Q: The target is a KH domain-containing protein from Halobacteria: MTKEPIEVLDDLANQVADEFEAYRQPDEFKDVSLVIENSDEERPTLIVHVDREDAESLADRIEEFLREHGARTERERHSATDVRVLATVD

The starting nanobody, numbered sequentially, is: QVQLQESGGGLVQAGGSLRLSCAASGSISGPYIMGWYRQAPGKEREFVAAISRRGRAKYADSVKGRFTISRDNAKNTVYLQMNSLKPEDTAVYYCAVLGFRSDEDDYWGQGTQVTVSS

This is the structural model for those sequences.
Amino acid sequence: MTKEPIEVLDDLANQVADEFEAYRQPDEFKDVSLVIENSDEERPTLIVHVDREDAESLADRIEEFLREHGARTERERHSATDVRVLATVD
Amino acid sequence: QVQLQESGGGLVQAGGSLRLSCAASGSISGPYIMGWYRQAPGKEREFVAAISRRGRAKYADSVKGRFTISRDNAKNTVYLQMNSLKPEDTAVYYCAVLGFRSDEDDYWGQGTQVTVSS
């Protein structure tokens, strides 16, 4: 056994980036972006931020992908076009 | 960290073709896109084309069907084949390495001039 949760999430982040490649503008706007939050207080969490017109539809696809790869997911909706998918693993 | 070297720019008549190359050296970790942006005098820098590690390409509407981006994974090099060039394609073309992670820096080349005469 086995990779640490942070290592598993790092691999998942790379897989999400490869699967859901996003157009990216330098310095101003990412319509899909990723960060891993790793604090002593909570489980490491992969956050996939979707900021575009079809955010809910794309988030559905991202959550399905993450769940197929062993993650538990939650969604935070900030607006109709601003959605975050949160993923954790055991 | 990452150094980018563009080549292949120059002067060409309208309707002609050029092929740009961009070689990346140094360490690149995590997911990334390599791509081309351009800036004409007095205008903002604009997206031209990008390609992922796995070879998925995206293009600006203004170049679709005329430009083709490709990459050589073994050389960590990206190419932009520019066909049917128009005077409005005249610009400095910049190679970039862009990460998907919100806390990563972007890397830029020095630029190569493309001039399309009518």

A: Every structure and binding outcome here comes from prediction, not measurement.

Q: What do the nanobody mutations R53->I and R101->N do?

A: They are predicted to impair binding, so the parent stays. R53 in CDR2 only grazes target N14, while the backbone of R101 in CDR3 hydrogen-bonds to target K30. The mutant has no reliable placement, leaving the cause unclear.

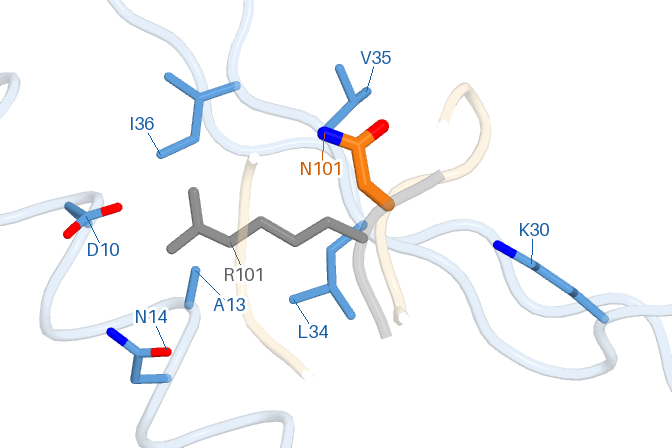
R101->N near target K30, L34 and V35, with the old side chain gray, the new one orange and target residues blue. These views use one predicted model apiece and draw its polar contacts as dashes; the description keeps to bonds found in a majority of the models.

Q: What about R53->T, F100->Y and R101->S?

A: This mutant is expected to hurt binding, and its pose is uncertain. The parent's F100, in CDR3, nestles against target A17, E21, A22 and L34 and pairs its backbone with L34. A hydroxyl may suit that largely nonpolar spot poorly, but two arginines are also gone.

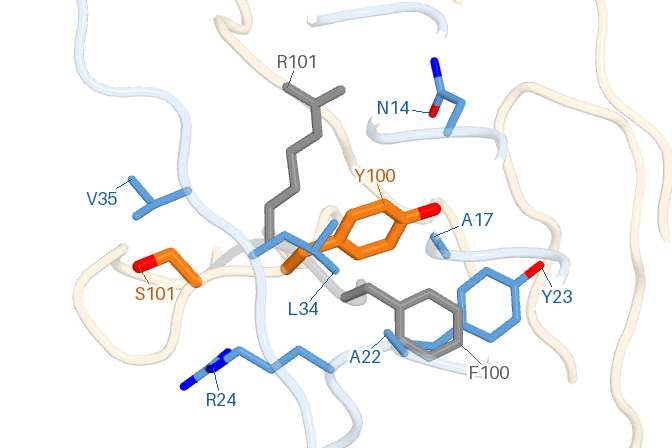
F100->Y and R101->S near target A17, A22 and L34.

Q: And R56->Y with R101->Q?

A: The pair is computed to be unfavorable. R56 in CDR2 hydrogen-bonds to the target's D18 backbone and forms a salt bridge with its E19. Tyrosine lacks that charge, though no dependable pose shows what replaces these contacts.

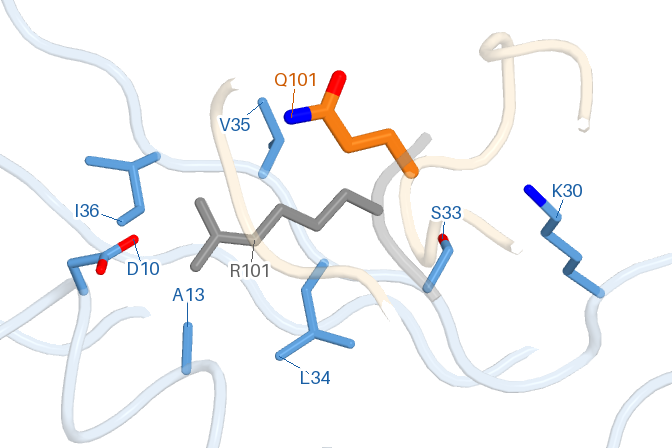
R101->Q near target K30, S33 and L34.

Q: How do L98->H and D106->S fare in CDR3?

A: They are predicted to impair binding. L98 rests against target R24, and D106 forms a salt bridge with it, despite lying near the like-charged target D27. Serine cannot keep that charge pairing, and the mutant finds no convincing pose.

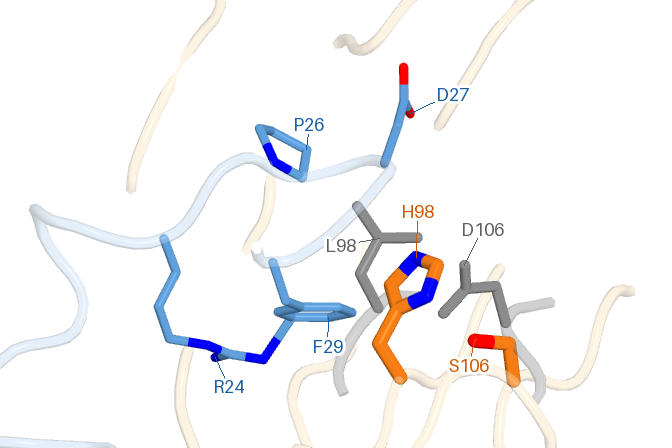
L98->H and D106->S near target R24, P26 and D27.

Q: What of R56->S with D106->G?

A: These are expected to hurt. They remove the charges that pair with target E19 and R24, a possible reason, though the new placement is too uncertain to tell.

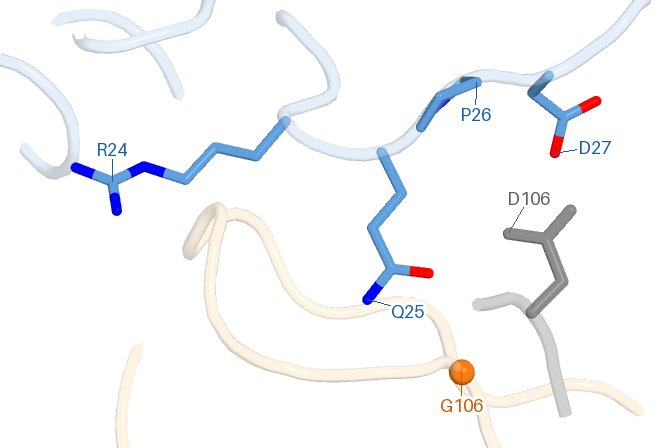
D106->G near target R24, P26 and D27.

Q: And S52->A with D106->E?

A: The result is computed to be unfavorable, again without a trustworthy pose. S52 in CDR2 merely brushes target E21. Glutamate keeps the charge at 106, so side-chain length may matter there.

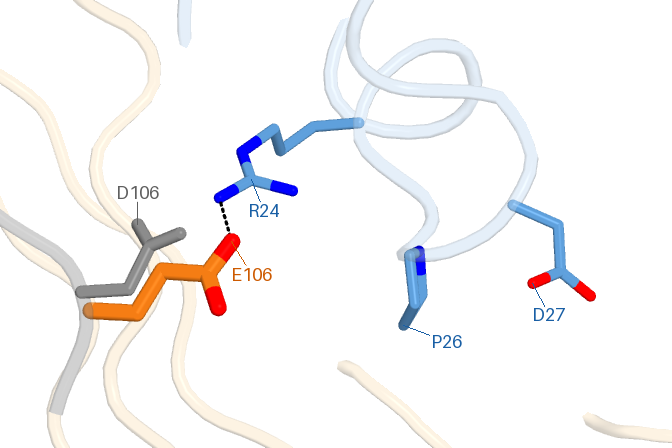
D106->E near target R24, P26 and D27.

Q: What happens with A96->Y and G99->T in CDR3?

A: They are predicted to improve binding greatly, and this mutant becomes the parent. A96 has no steady contact, whereas tyrosine reaches target P26, and aromatic rings sit well against proline. T99 keeps glycine's backbone hydrogen bond to target R24 and adds backbone and side-chain bonds to target K30. Elsewhere, nanobody I33 meets target A22, and R54 pairs with target D11. Both mutations plausibly secure the target's loop, but their shares cannot be separated.

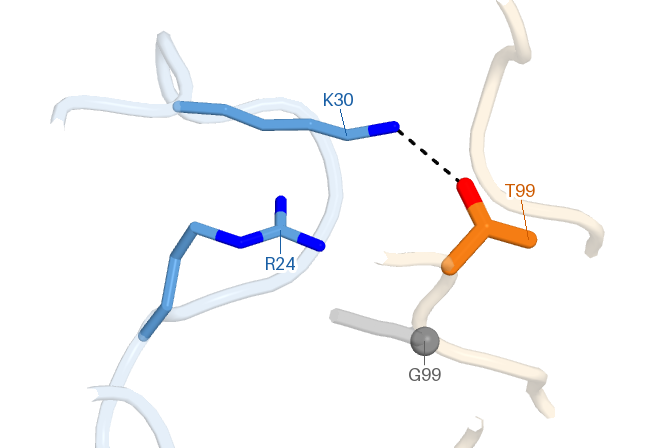
G99->T near target R24 and K30.

Q: How about R56->H and Y96->V?

A: They are expected to hurt, so the parent stands. Histidine loses arginine's hydrogen bond and close fit with target D18. Valine still touches target P26, but nanobody L98 loses target R24.

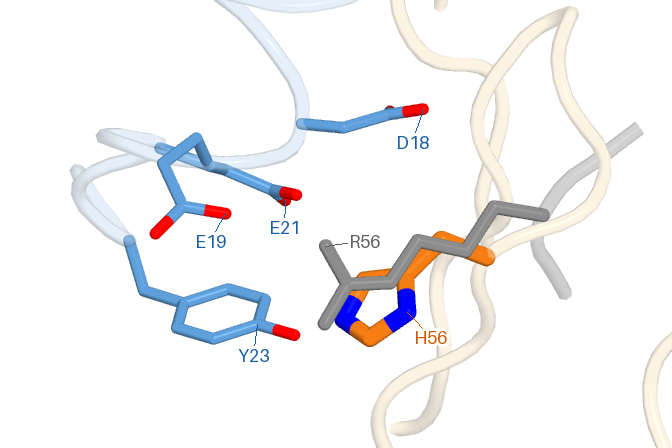
R56->H near target D18 and E19.

Q: And P31->N with Y96->E?

A: These are computed to be strongly unfavorable. P31 in CDR1 lies against A13, N14 and A17 on the target's helix. Asparagine trades the alanine contacts for hydrogen bonds to target N14 and D18. E96 keeps target P26 and bonds to Y23, while nanobody R53 loses target D10 and N14. The added polar contacts may not repay the cost of shedding water and losing nonpolar packing.

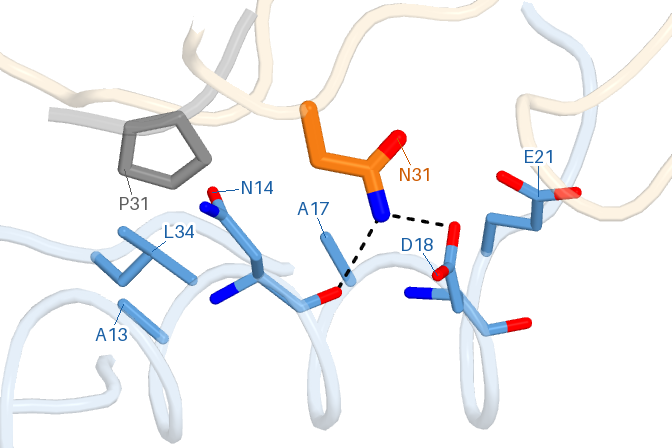
P31->N near target A13, N14, A17 and D18.

Q: What do S52->G, R101->N and S102->P do?

A: Together they are predicted to improve binding, giving a new parent. G52 gives up a hydrogen bond to target D18, and N101 loses the backbone bond to target K30. In CDR3, however, P102 settles against target S33, which serine only skims, and may stiffen the loop. Nanobody K58 also gains a salt bridge with target E21. R101->N appeared in an earlier unfavorable mutant, so its context evidently matters.

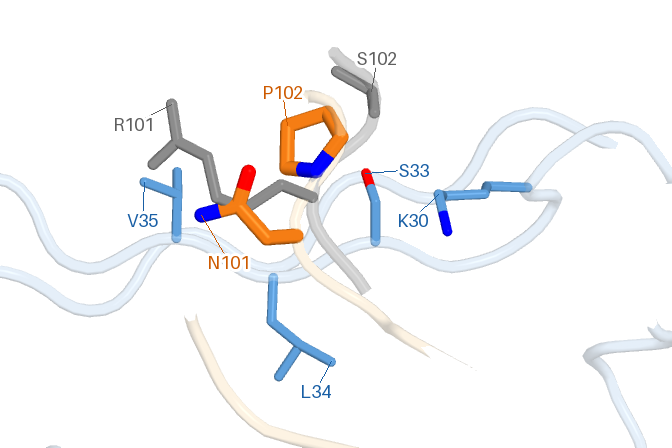
R101->N and S102->P near target K30, S33 and V35.

Q: What about G30->S and R56->N?

A: They are expected to help, and both are carried forward. G30 in CDR1 has no stable contact, while serine's hydroxyl can hydrogen-bond, and S30 does so with target D10 and N14. N56 stays against target D18 without the salt bridge to E19, so that bridge seems dispensable. Nanobody F47 gains target Y23, while K58 loses its pairing with target E21.

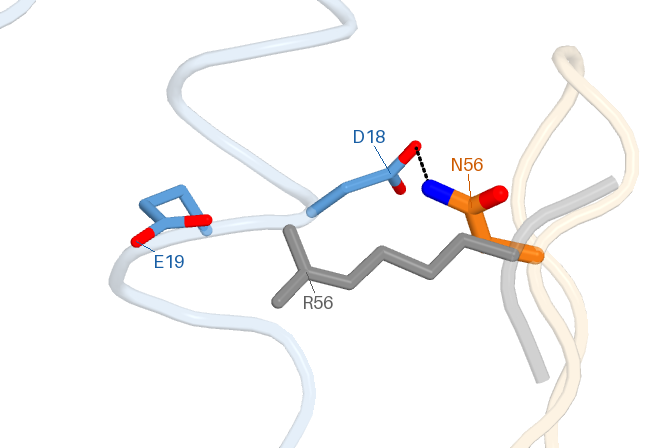
R56->N near target D18 and E19.

Q: And Y96->R with F100->Y?

A: Binding is predicted to be greatly impaired. The parent's Y96 covers target P26, and F100 fits among target A17, E21 and L34. Both sites receive more polar side chains, but no credible pose emerges to show which matters.

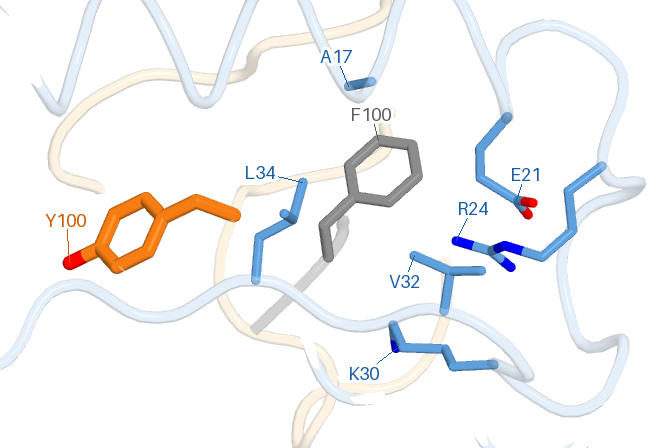
F100->Y, laid onto the parent's pose, near target A17, E21 and L34.

Q: How do I33->R and D106->E fare?

A: They are computed to be highly unfavorable, with the pose unresolved. I33 in CDR1 touches target A17 and A22, poor partners for a long, charged arginine. D106 now forms salt bridges with target R24 and K30 and bonds to the D27 backbone, an arrangement glutamate might overshoot.

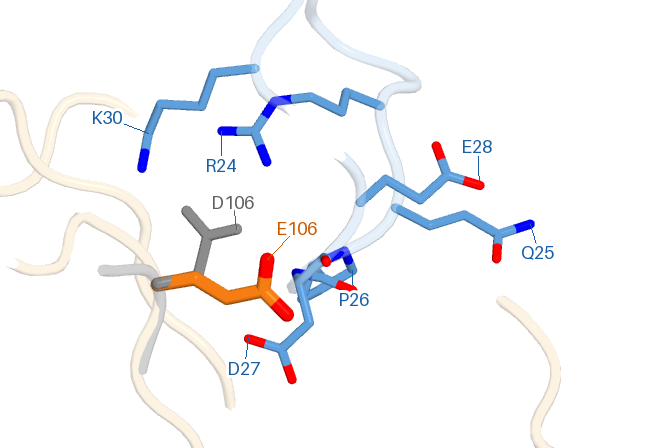
D106->E, laid onto the parent's pose, near target R24, D27 and K30.

Q: What about R53->W with F100->Y?

A: The pair is expected to hurt considerably. Tryptophan keeps target N14 and gains a backbone bond to D18, but forfeits the salt bridge with D10. Y100 retains phenylalanine's contacts, so these reveal no penalty from the hydroxyl. Nanobody F47, K58 and P102 also lose contacts.

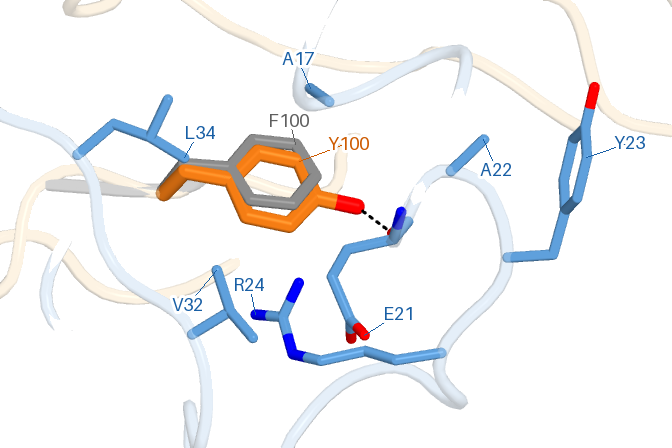
F100->Y near target A17, E21 and L34.

Q: And I33->L with Y96->F?

A: They are predicted to impair binding. Leucine leaves target A17 and A22 and only grazes D18 and E21, while F96 still meets target P26. Isoleucine's branching may fit better, though the lost tyrosine hydroxyl could also count.

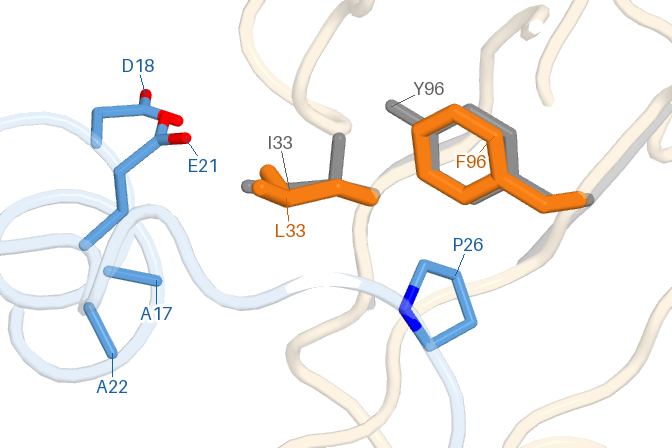
I33->L and Y96->F near target A17, A22 and P26.

Q: What do Y96->W and P102->Y do?

A: They are computed to be very unfavorable. Tryptophan loses target P26, as does nanobody L98. Y102 keeps target S33, drops V35, reaches K30 and hydrogen-bonds to H49. The bulkier rings may shift the fit, since nanobody S30 also loses its bond to target N14.

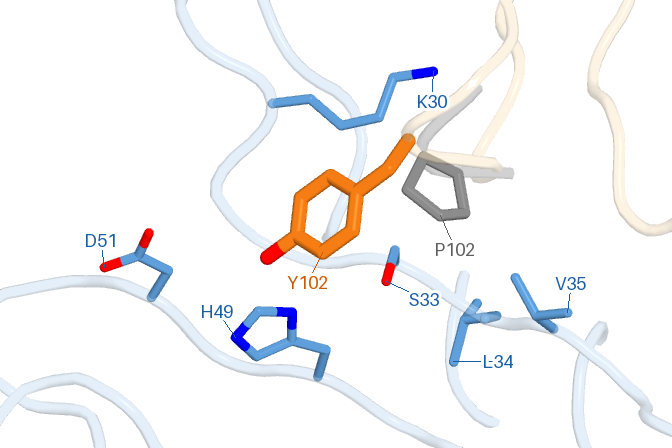
P102->Y near target K30, S33 and H49.

Q: Which design comes out best overall?

A: The one carrying G30->S, S52->G, R56->N, A96->Y, G99->T, R101->N and S102->P. It is predicted to bind far better than the start, with a confidently modelled interface: QVQLQESGGGLVQAGGSLRLSCAASGSISSPYIMGWYRQAPGKEREFVAAIGRRGNAKYADSVKGRFTISRDNAKNTVYLQMNSLKPEDTAVYYCYVLTFNPDEDDYWGQGTQVTVSS

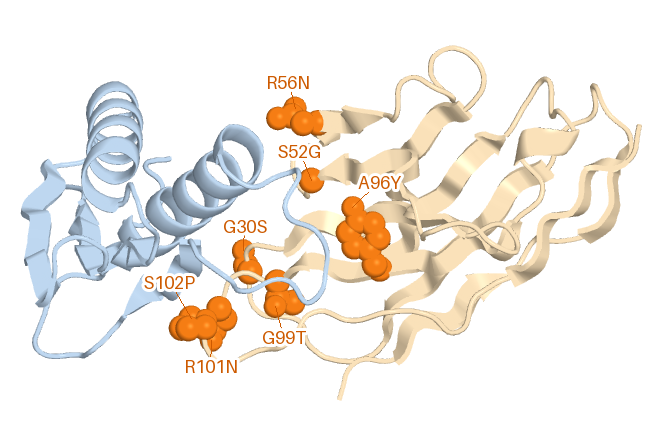
The final complex, with the target pale blue, the nanobody pale orange and side chains that differ from the start as orange spheres.

Q: What does this target want from a binder?

A: Along the target's helix, the predictions favor a small hydrogen-bonding residue at nanobody position 30, arginine at 53 facing target D10, and compact nonpolar P31 and I33 around target A17. At the target's strand, they favor phenylalanine at 100, pairing its backbone with L34, and proline at 102 against S33 and V35. For the target's loop, they favor Y96, L98 and framework Y37 and W108 around P26, with T99 and the short, acidic D106 engaging R24 and K30.

They disfavor polar replacements at 31 and 33, tyrosine at 100, and exchanging Y96 or D106, even for close relatives. Because every mutant combines changes, these preferences remain inferences about individual positions.